Minibinder mutations against a G-type lysozyme inhibitor

Target, the G-type lysozyme inhibitor from Pseudomonadota: MKPSAFLCAALLFAGLGSLHAEGVRKAIQFPKGQSSATLAASVVRGETDRYDITANAGQTMTVSISSKEENAAFTIYQPGYKSVVDDGVPTITGPTLAGAGEGEDAMKWEGPLPASGKYLIEVGGTRGSASYKLTVTIK

Starting binder: VKIYLIDSSGKTIDSPLENLDVKPGSEVTISKSLRKTKKGRRAIYRIVVGDQIIVVESEPTKDKKELKENMKEAEKEAEKIKKEILKKLQ

Modelled complex:
């Protein structure tokens, strides 16, 4: 039996000062024989949820996100993106997919993939906190 | 600077200090993040009070010097709000 993550979380709380809040980080993998995955999650304003997905150049990817208040959106980074610390805050930098760039608040994207490798889908709230469903399809 | 409350149900409410439910024994923490927008980057300060969050957002800018100035302004507002909340907890 493995120790629960809850015990580790409890030990990290100590009434310390400001903490950086971070969202989910998860790799998307399709079940065998399938080309789509849907997930549901929540993200607090200012945090981002980050999803990796590996794909090949020339495949068509479709990404859509829905939320009750239409207040969740994504950015898609191409392979080769980097995680850097800017002004004390971890950020992602690198080229994005046209139509799903930084600050564009994309809720749908479809197109051929320009490169093979690991893409990053970064989800954040556009107003307040958001509960969302994210669907990714690669064919 | 934009200031609002996210209540315990996740609803966004204006006039955060008027609508914040301050319960005895509540812990208060502040955290910071940065968001990229069409108008540049903005800082987002979160003042967490139990299951409620007061959000203070800086004005967005593409200029690094202005970003630091906008961040200082937002941080000052967030610290002021934190002090008001701690005063209510006494």
């Amino acid at each position: 039996m493995k120790p629960s993550a809850f015990l580790c979380a409890a030990l990290l709380f100590a009434g310390l000062g400001s903490l950086h809040a971070e969202g989910v980080r998860k790799a998307i993998q399709f079940p065998k024989g399938q080309s789509s995955a849907t997930l549901a999650a929540s993200v607090v304003r200012g945090e981002t949820d980050r999803y990796d997905i590996t794909a090949n150049a020339g495949q068509t990817m479709t990404v859509s996100i829905s939320s009750k208040e239409e207040n969740a959106a994504f950015t898609i980074y191409q392979p080769g993106y980097k995680s850097v610390v800017d002004d004390g805050v971890p950020t992602i930098t690198g080229p994005t997919l046209a139509g799903a760039g930084e600050g564009e608040d994309a809720m749908k994207w479809e197109g051929p993939l320009p490169a093979s490798g690991k893409y990053l889908i970064e989800v954040g709230g556009t107003r307040g906190s958001a509960s969302y469903k994210l669907t990714v399809t690669i064919k | 600077v934009k200031i609002y409350l996210i209540d315990s149900s996740g609803k966004t409410i204006d006039s955060p200090l008027e609508n914040l439910d301050v319960k005895p024994g509540s812990e208060v923490t502040i955290s910071k993040s940065l968001r990229k927008t069409k108008k540049g980057r903005r800082a987002i300060y979160r003042i967490v009070v139990g299951d409620q969050i007061i959000v203070v957002e800086s004005e967005p800018t593409k200029d690094k010097k202005e970003l630091k100035e906008n961040m200082k302004e937002a941080e000052k507002e967030a610290e002021k709000i934190k002090k008001e909340i701690l005063k209510k907890l006494q």

All structures and outcomes came from computational prediction, and none was confirmed by experiment.

1. With p.Glu57Arg + p.Leu67Gln in the binder, predicted affinity was lower than for the starting sequence. Binder Glu57 had formed a salt bridge with target Arg45, while Leu67 only grazed target Asp87. The mutant could not be placed reliably, plausibly because arginine turned an attraction to Arg45 into repulsion.

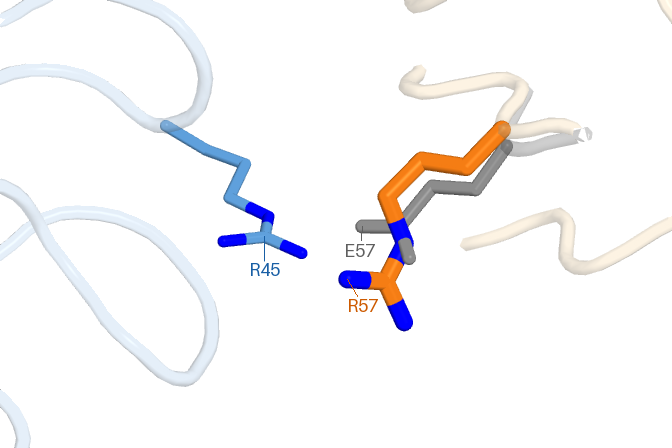
The p.Glu57Arg mutation overlaid on the parent pose near target Arg45, with the old side chain gray, the new one orange and the target blue. These views use one predicted model apiece and draw its polar contacts as dashes; the text follows the consensus of the predictions, so the two can differ.

2. Mutant p.Thr12Asn + p.Arg35Tyr + p.Arg42Gln + p.Ile44Val was expected to be a far stronger binder and became the parent sequence. Binder Arg35 and Arg42, on neighbouring strands, had held positive charge near target Arg45. Tyr35 instead lay against that arginine, keeping the hydrogen bond to the target's Gly125 backbone, and Gln42 hydrogen-bonded to Arg45. Binder Asn12 reached the backbone of target Gly128, while Val44 preserved the contact with target Arg45 and Gly46. Relief of repulsion probably helped, although no mutation was tested alone.

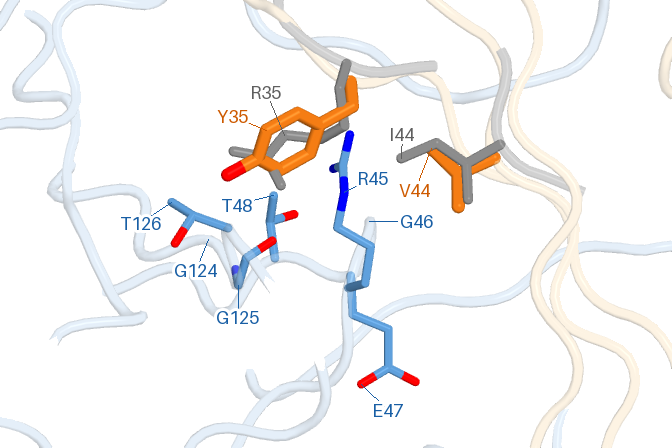
Mutations p.Arg35Tyr + p.Ile44Val beside target Arg45, Gly46, Gly124 and Gly125.

3. For p.Ser33Val + p.Lys36His + p.Val44Thr, predicted binding was much weaker, with no dependable pose. Binder Lys36 had formed salt bridges with target Glu102 and Glu122 and hydrogen bonds with Tyr77 and the Ile92 backbone, a network that the shorter, mostly neutral histidine may not have sustained. The other mutations altered binder residues touching target Gly46 and could also have contributed.

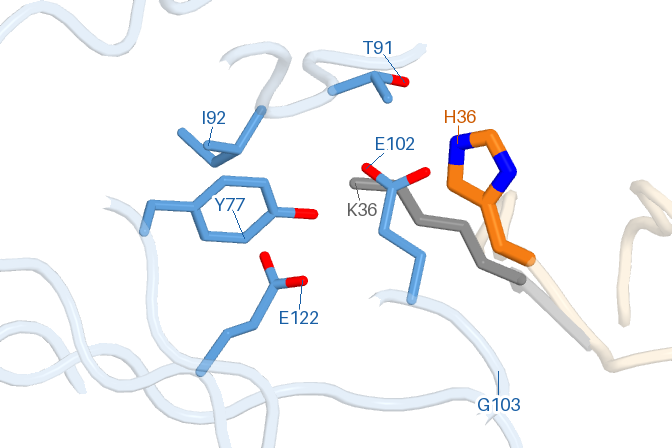
The p.Lys36His mutation overlaid on the parent pose, with target Tyr77, Ile92, Glu102 and Glu122.

4. After p.Ile6Thr + p.Val44Leu + p.Lys68His, the modelled interface deteriorated sharply. Binder Ile6 had rested on target Gly128, which Thr6 only brushed. Leu44 retained target Arg45 but lost Gly46, and His68 in the binder helix traded a salt bridge to target Asp87 for a hydrogen bond. Links from binder Gly10 and Lys11 to target Ser129 and Glu69 also disappeared, suggesting a general loosening.

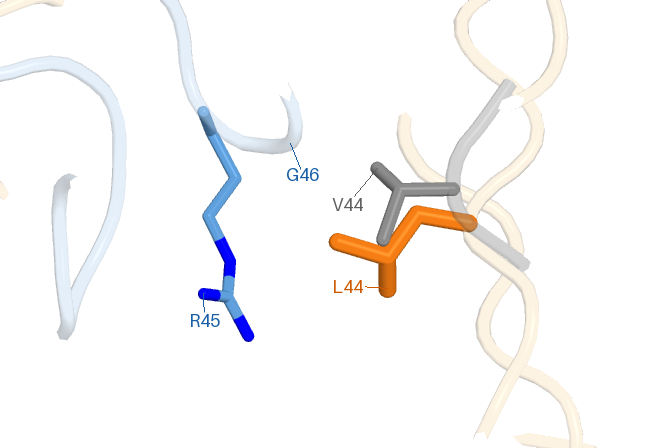
The p.Val44Leu mutation next to target Arg45 and Gly46.

5. The pair p.Ile30Leu + p.Lys82Leu gave much lower predicted affinity. Binder residue 30 went from skimming target Leu12 to resting against Phe13, while helix residue 82 had no lasting target contact in either form. The binder's Gly10 and Lys11 links were lost, as was its Met71 contact with target Asp87. The local contacts did not explain these distant losses.

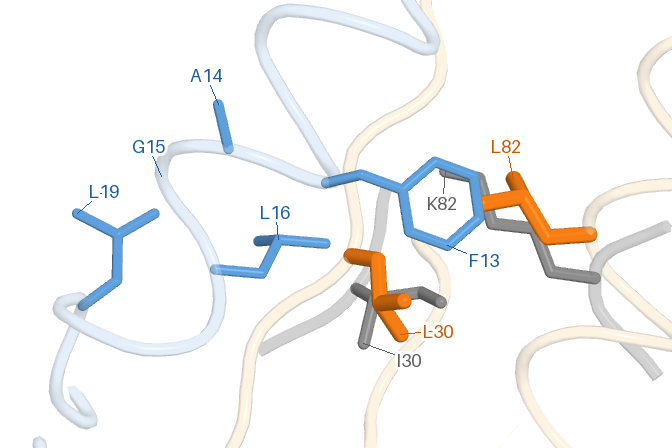
Mutations p.Ile30Leu + p.Lys82Leu, shown with target Phe13, Leu16 and Leu19.

6. Mutant p.Ile30Ser + p.Val55Leu was expected to be a far weaker binder, and its placement was uncertain. Binder Ile30 and Val55 had made only marginal contact with target Leu12 and Arg45, respectively, too little to explain the result. Both lay in strands, so disturbed packing of the binder's sheet was one possibility.

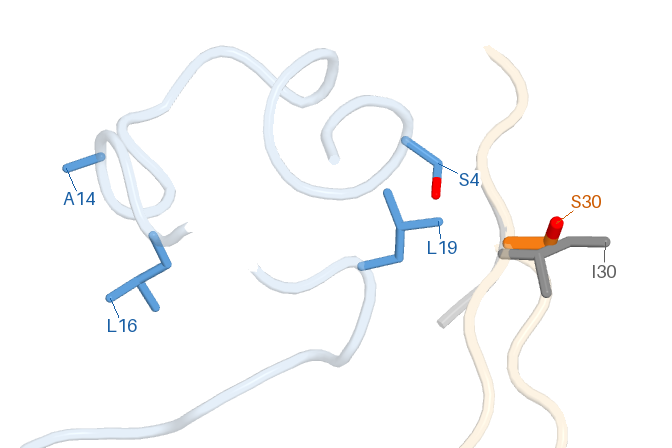
The p.Ile30Ser mutation with target Ala14, Leu16 and Leu19.

7. With p.Ser33Asn + p.Lys36Ser, predicted binding was much weaker. Binder Asn33 kept the hydrogen bond to the target's Gly46 backbone. Ser36 still touched target Glu102 but, being short and uncharged, lost the lysine's salt bridges and hydrogen bonds. A new salt bridge between binder Lys32 and target Asp87 apparently did not compensate.

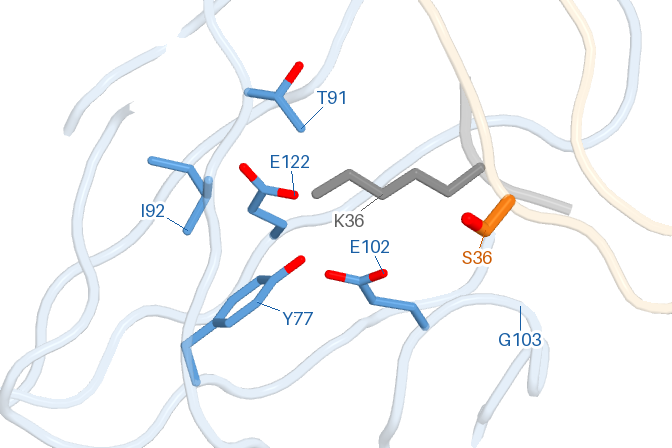
The p.Lys36Ser mutation among target Tyr77, Ile92, Glu102 and Glu122.

8. On introducing p.Lys36Met + p.Glu79Pro, the modelled interface deteriorated severely, leaving no trustworthy pose. Methionine offered much of lysine's length without the charge that had paired with target Glu102 and Glu122. Binder Glu79 had no stable target contact, but proline there could have disrupted the helix.

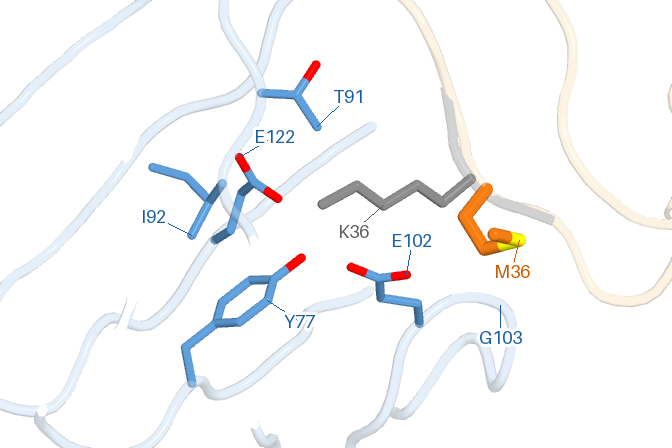
The p.Lys36Met mutation with target Tyr77, Glu102 and Glu122.

9. Mutant p.Ile6Leu + p.Tyr35His + p.Lys68Asn + p.Lys82His had far lower predicted affinity and could not be positioned with confidence. Binder Tyr35 had covered target Arg45, Gly46 and Gly124, Ile6 had met target Gly128, and Lys68 had paired with target Asp87. The smaller ring and the lost charge were both plausible causes.

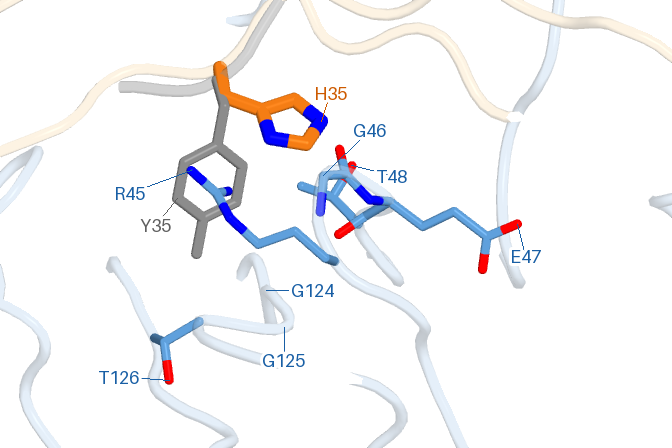
The p.Tyr35His mutation overlaid on the parent pose, near target Arg45, Gly46 and Gly124.

10. For p.Thr37Asp + p.Met71Tyr, predicted binding was far weaker. Binder residue 37 still grazed target Gly103, and residue 71 still lay against target Asp87. However, the binder's Gly10 and Lys11 links vanished and its Tyr35 left target Gly124. Asp37 may have been repelled by the acidic target residues flanking Gly103.

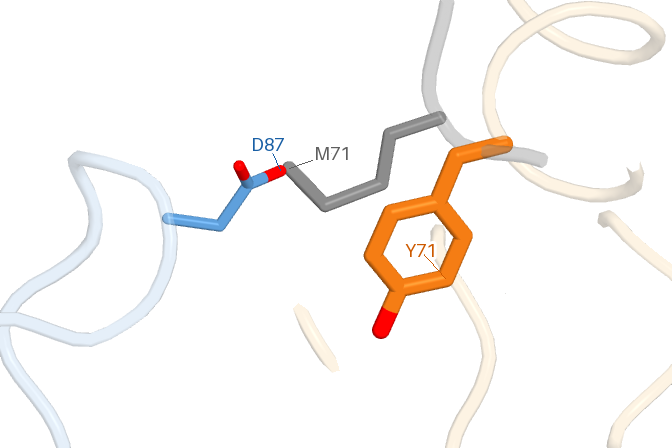
The p.Met71Tyr mutation beside target Asp87.

11. The combination p.Ser9Ala + p.Asn12Thr + p.Arg46Glu was expected to be a much weaker binder and yielded no reliable complex. Binder Arg46 had hydrogen-bonded to the backbone of target Arg45 and lain along Glu47, where a glutamate would probably be repelled. Reverting binder residue 12 also removed the asparagine that had bonded to target Gly128.

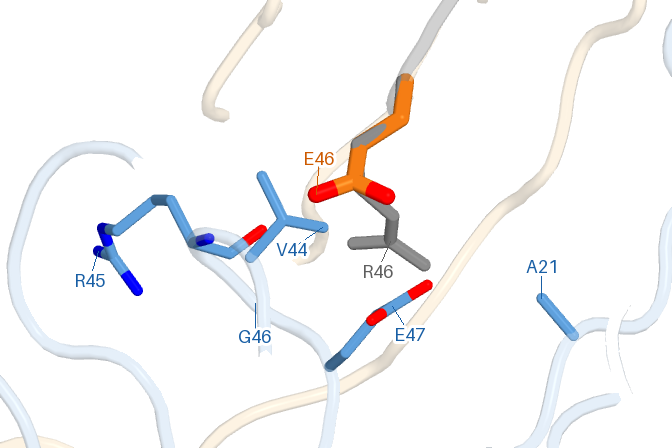
The p.Arg46Glu mutation overlaid on the parent pose, with target Arg45, Gly46 and Glu47.

12. With p.Asn12Asp + p.Ile30Leu + p.Arg46Gln + p.Lys68Glu, predicted affinity was much lower and the pose unresolved. The binder lost a positive charge beside target Glu47, reversed the charge that had paired with target Asp87, and gained an acid near target Gly128. This negative shift likely suited the largely acidic site poorly.

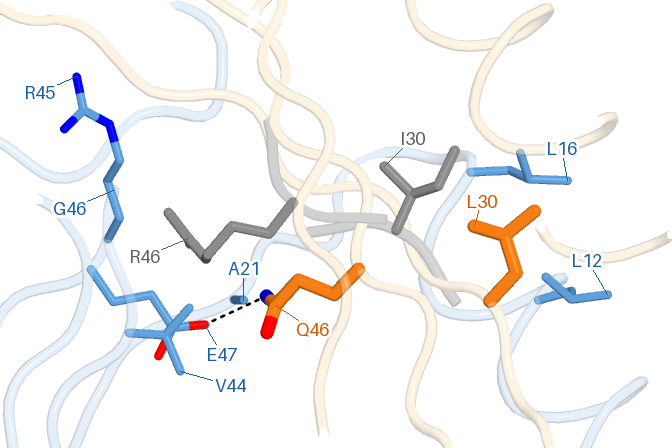
Mutations p.Arg46Gln + p.Ile30Leu with target Leu12, Arg45 and Glu47.

13. After p.Ile6Thr + p.Thr37Ser + p.Glu66Lys, the modelled interface improved, and this mutant became the parent sequence. The pose shifted, and binder residue 6 exchanged nonpolar contact with target Gly128 for a hydrogen bond to Ser129. Binder Tyr4 and Asn12 settled against Gly128, and Asn12 bonded to the Ser129 backbone, while the Gly10 and Lys11 links were lost. Binder Ser37 stayed peripheral and Lys66 made no persistent contact. Thr6 had also appeared in mutant 4, so any benefit seemed to depend on context.

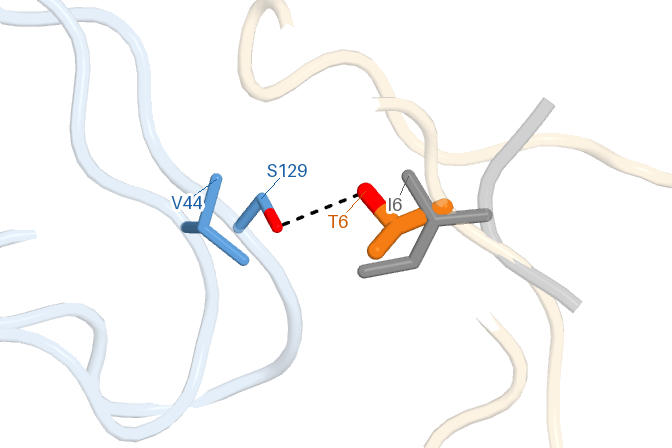
The p.Ile6Thr mutation near target Val44 and Ser129, with the old binder overlaid on the new pose.

14. Mutant p.Lys36His + p.Val48Arg had higher predicted affinity and was carried forward as the parent sequence. Binder Val48 had not engaged the target, whereas the longer, positive Arg48 formed a salt bridge with target Glu47. In the shifted pose, binder Lys36 had already lost its polar network and merely touched target Gly103; His36 contacted both Gly103 and Glu102. That may explain why histidine was accommodated here, unlike in mutant 3.

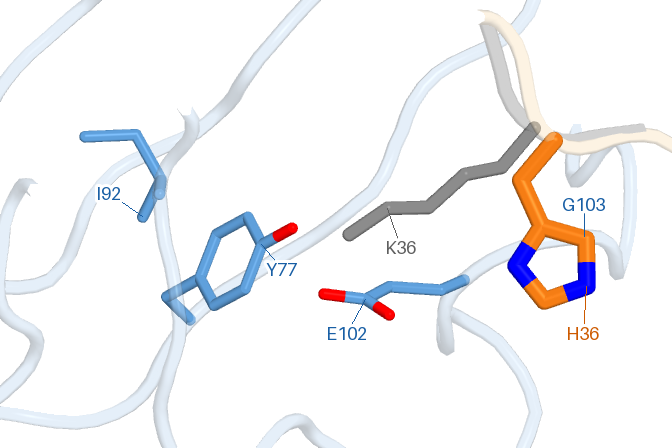
The p.Lys36His mutation with target Tyr77, Ile92, Glu102 and Gly103.

15. For p.Lys32Gln + p.Tyr35Asp + p.Arg41Gln + p.Arg46Met, predicted binding was far weaker, without a credible pose. Binder Lys32 and Arg41 had formed salt bridges with target Asp87 and Asp86, and Arg46 had bonded to the target's Arg45 backbone. Neutralizing them probably removed these interactions, while Asp35 lacked the ring that had lain against target Arg45 and Thr126.

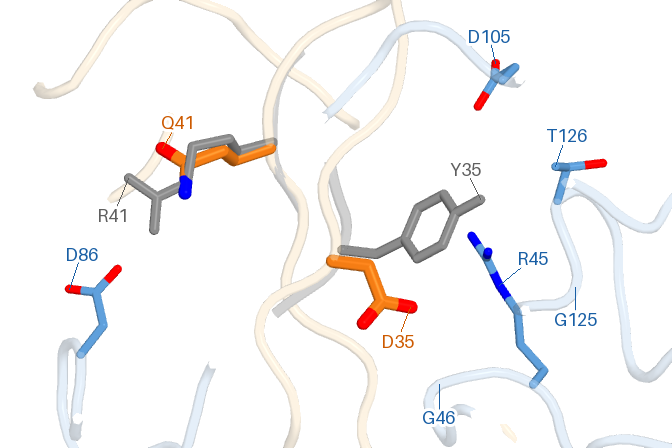
Mutations p.Tyr35Asp + p.Arg41Gln overlaid on the parent pose, with target Arg45, Asp86 and Thr126.

16. The pair p.Ser37Asn + p.Gln42Asp lowered predicted affinity. Binder residue 37 remained in glancing contact with target Gly103 and Asp105, and Asp42 converted a hydrogen bond with target Arg45 into a salt bridge. The contacts did not explain the decline, though stripping water from a carboxylate can cost more than its pairing returns.

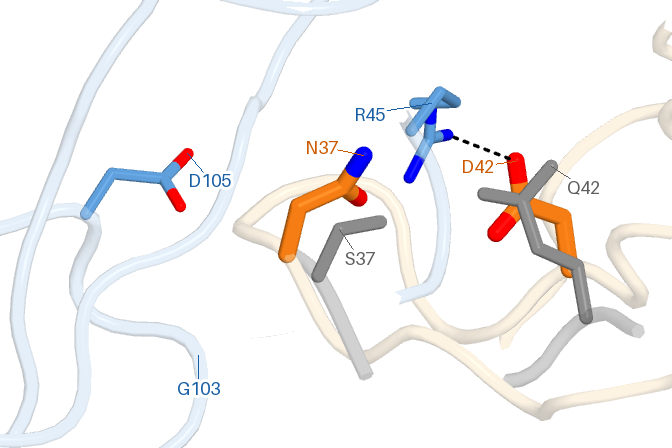
Mutations p.Ser37Asn + p.Gln42Asp beside target Arg45, Gly103 and Asp105.

17. With p.Tyr4Leu + p.Ser37Asp + p.Arg41Asp + p.Arg48Pro, the modelled interface deteriorated greatly and no clear pose emerged. The binder gave up the ring contacting target Gly128 and the arginines paired with target Asp86 and Glu47. The new aspartates would have faced acidic target residues, and proline may have distorted its strand.

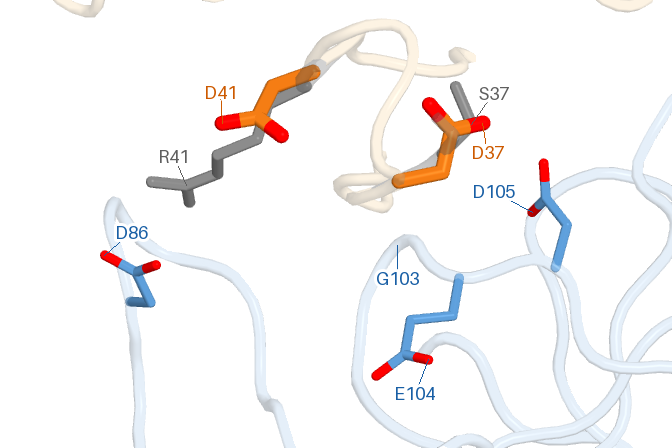
Mutations p.Ser37Asp + p.Arg41Asp overlaid on the parent pose, with target Asp86, Glu104 and Asp105.

18. Mutant p.Ser9Arg + p.Ser33Arg + p.Val55Leu was expected to be a much weaker binder. Binder Arg9 stayed peripheral, Arg33 kept the bond to target Gly46 and reached Val89, and Leu55 touched target Gly128 as well as Arg45. The pose shifted, however, separating binder Lys32 from target Asp87 and Val89, and binder Tyr35 from target Thr126. The larger side chains may have displaced more useful contacts.

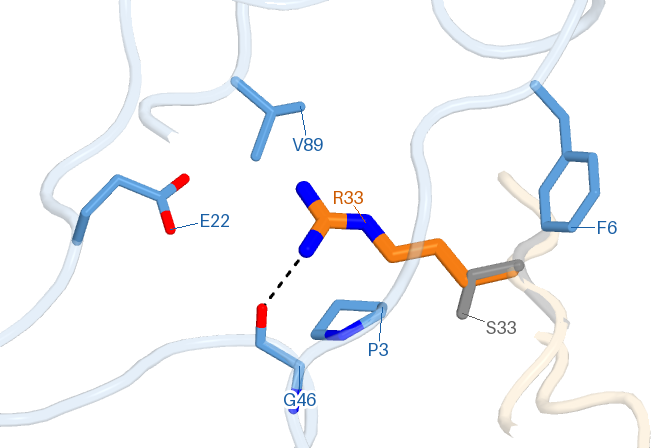
The p.Ser33Arg mutation near target Gly46 and Val89, with the old binder overlaid on the new pose.

The best design was mutant 14, which combined the mutations of mutants 2, 13 and 14. Its interface was confidently modelled, and its predicted binding was far stronger than at the start.

Final sequence: VKIYLTDSSGKNIDSPLENLDVKPGSEVTISKSLYHSKKGRQAVYRIRVGDQIIVVESEPTKDKKKLKENMKEAEKEAEKIKKEILKKLQ

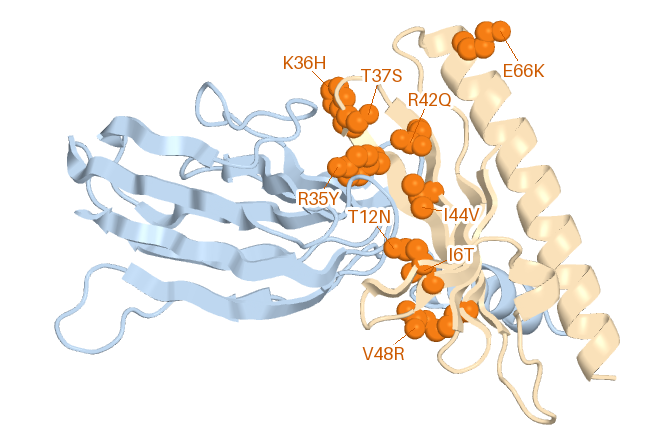
The final complex, with the target pale blue, the binder pale orange and side chains that differ from the start as orange spheres.

The predictions favored a binder sheet that surrounded target Arg45 and Gly46 with an aromatic Tyr35, a neutral polar Gln42, an acidic Glu57 and compact Ser33, Val44 and Val55. Around this centre they favored positive side chains facing target acids: binder Lys32 at Asp87, Arg41 at Asp86, and Arg46 and Arg48 at Glu47. Hydrogen-bonding binder residues Tyr4, Thr6 and Asn12 held the target's Gly128–Ser129 loop. The preference at binder position 36, near target Glu102, appeared to follow the pose, with lysine favored before the shift and histidine accepted afterwards.

The predictions disfavored positive charge beside the target's Arg45 side chain, acids facing its acidic patches, extra bulk at binder positions 33, 44 and 55, and proline in the binder's strands or helix. Because every mutant carried several mutations, these single-position preferences remained inferences.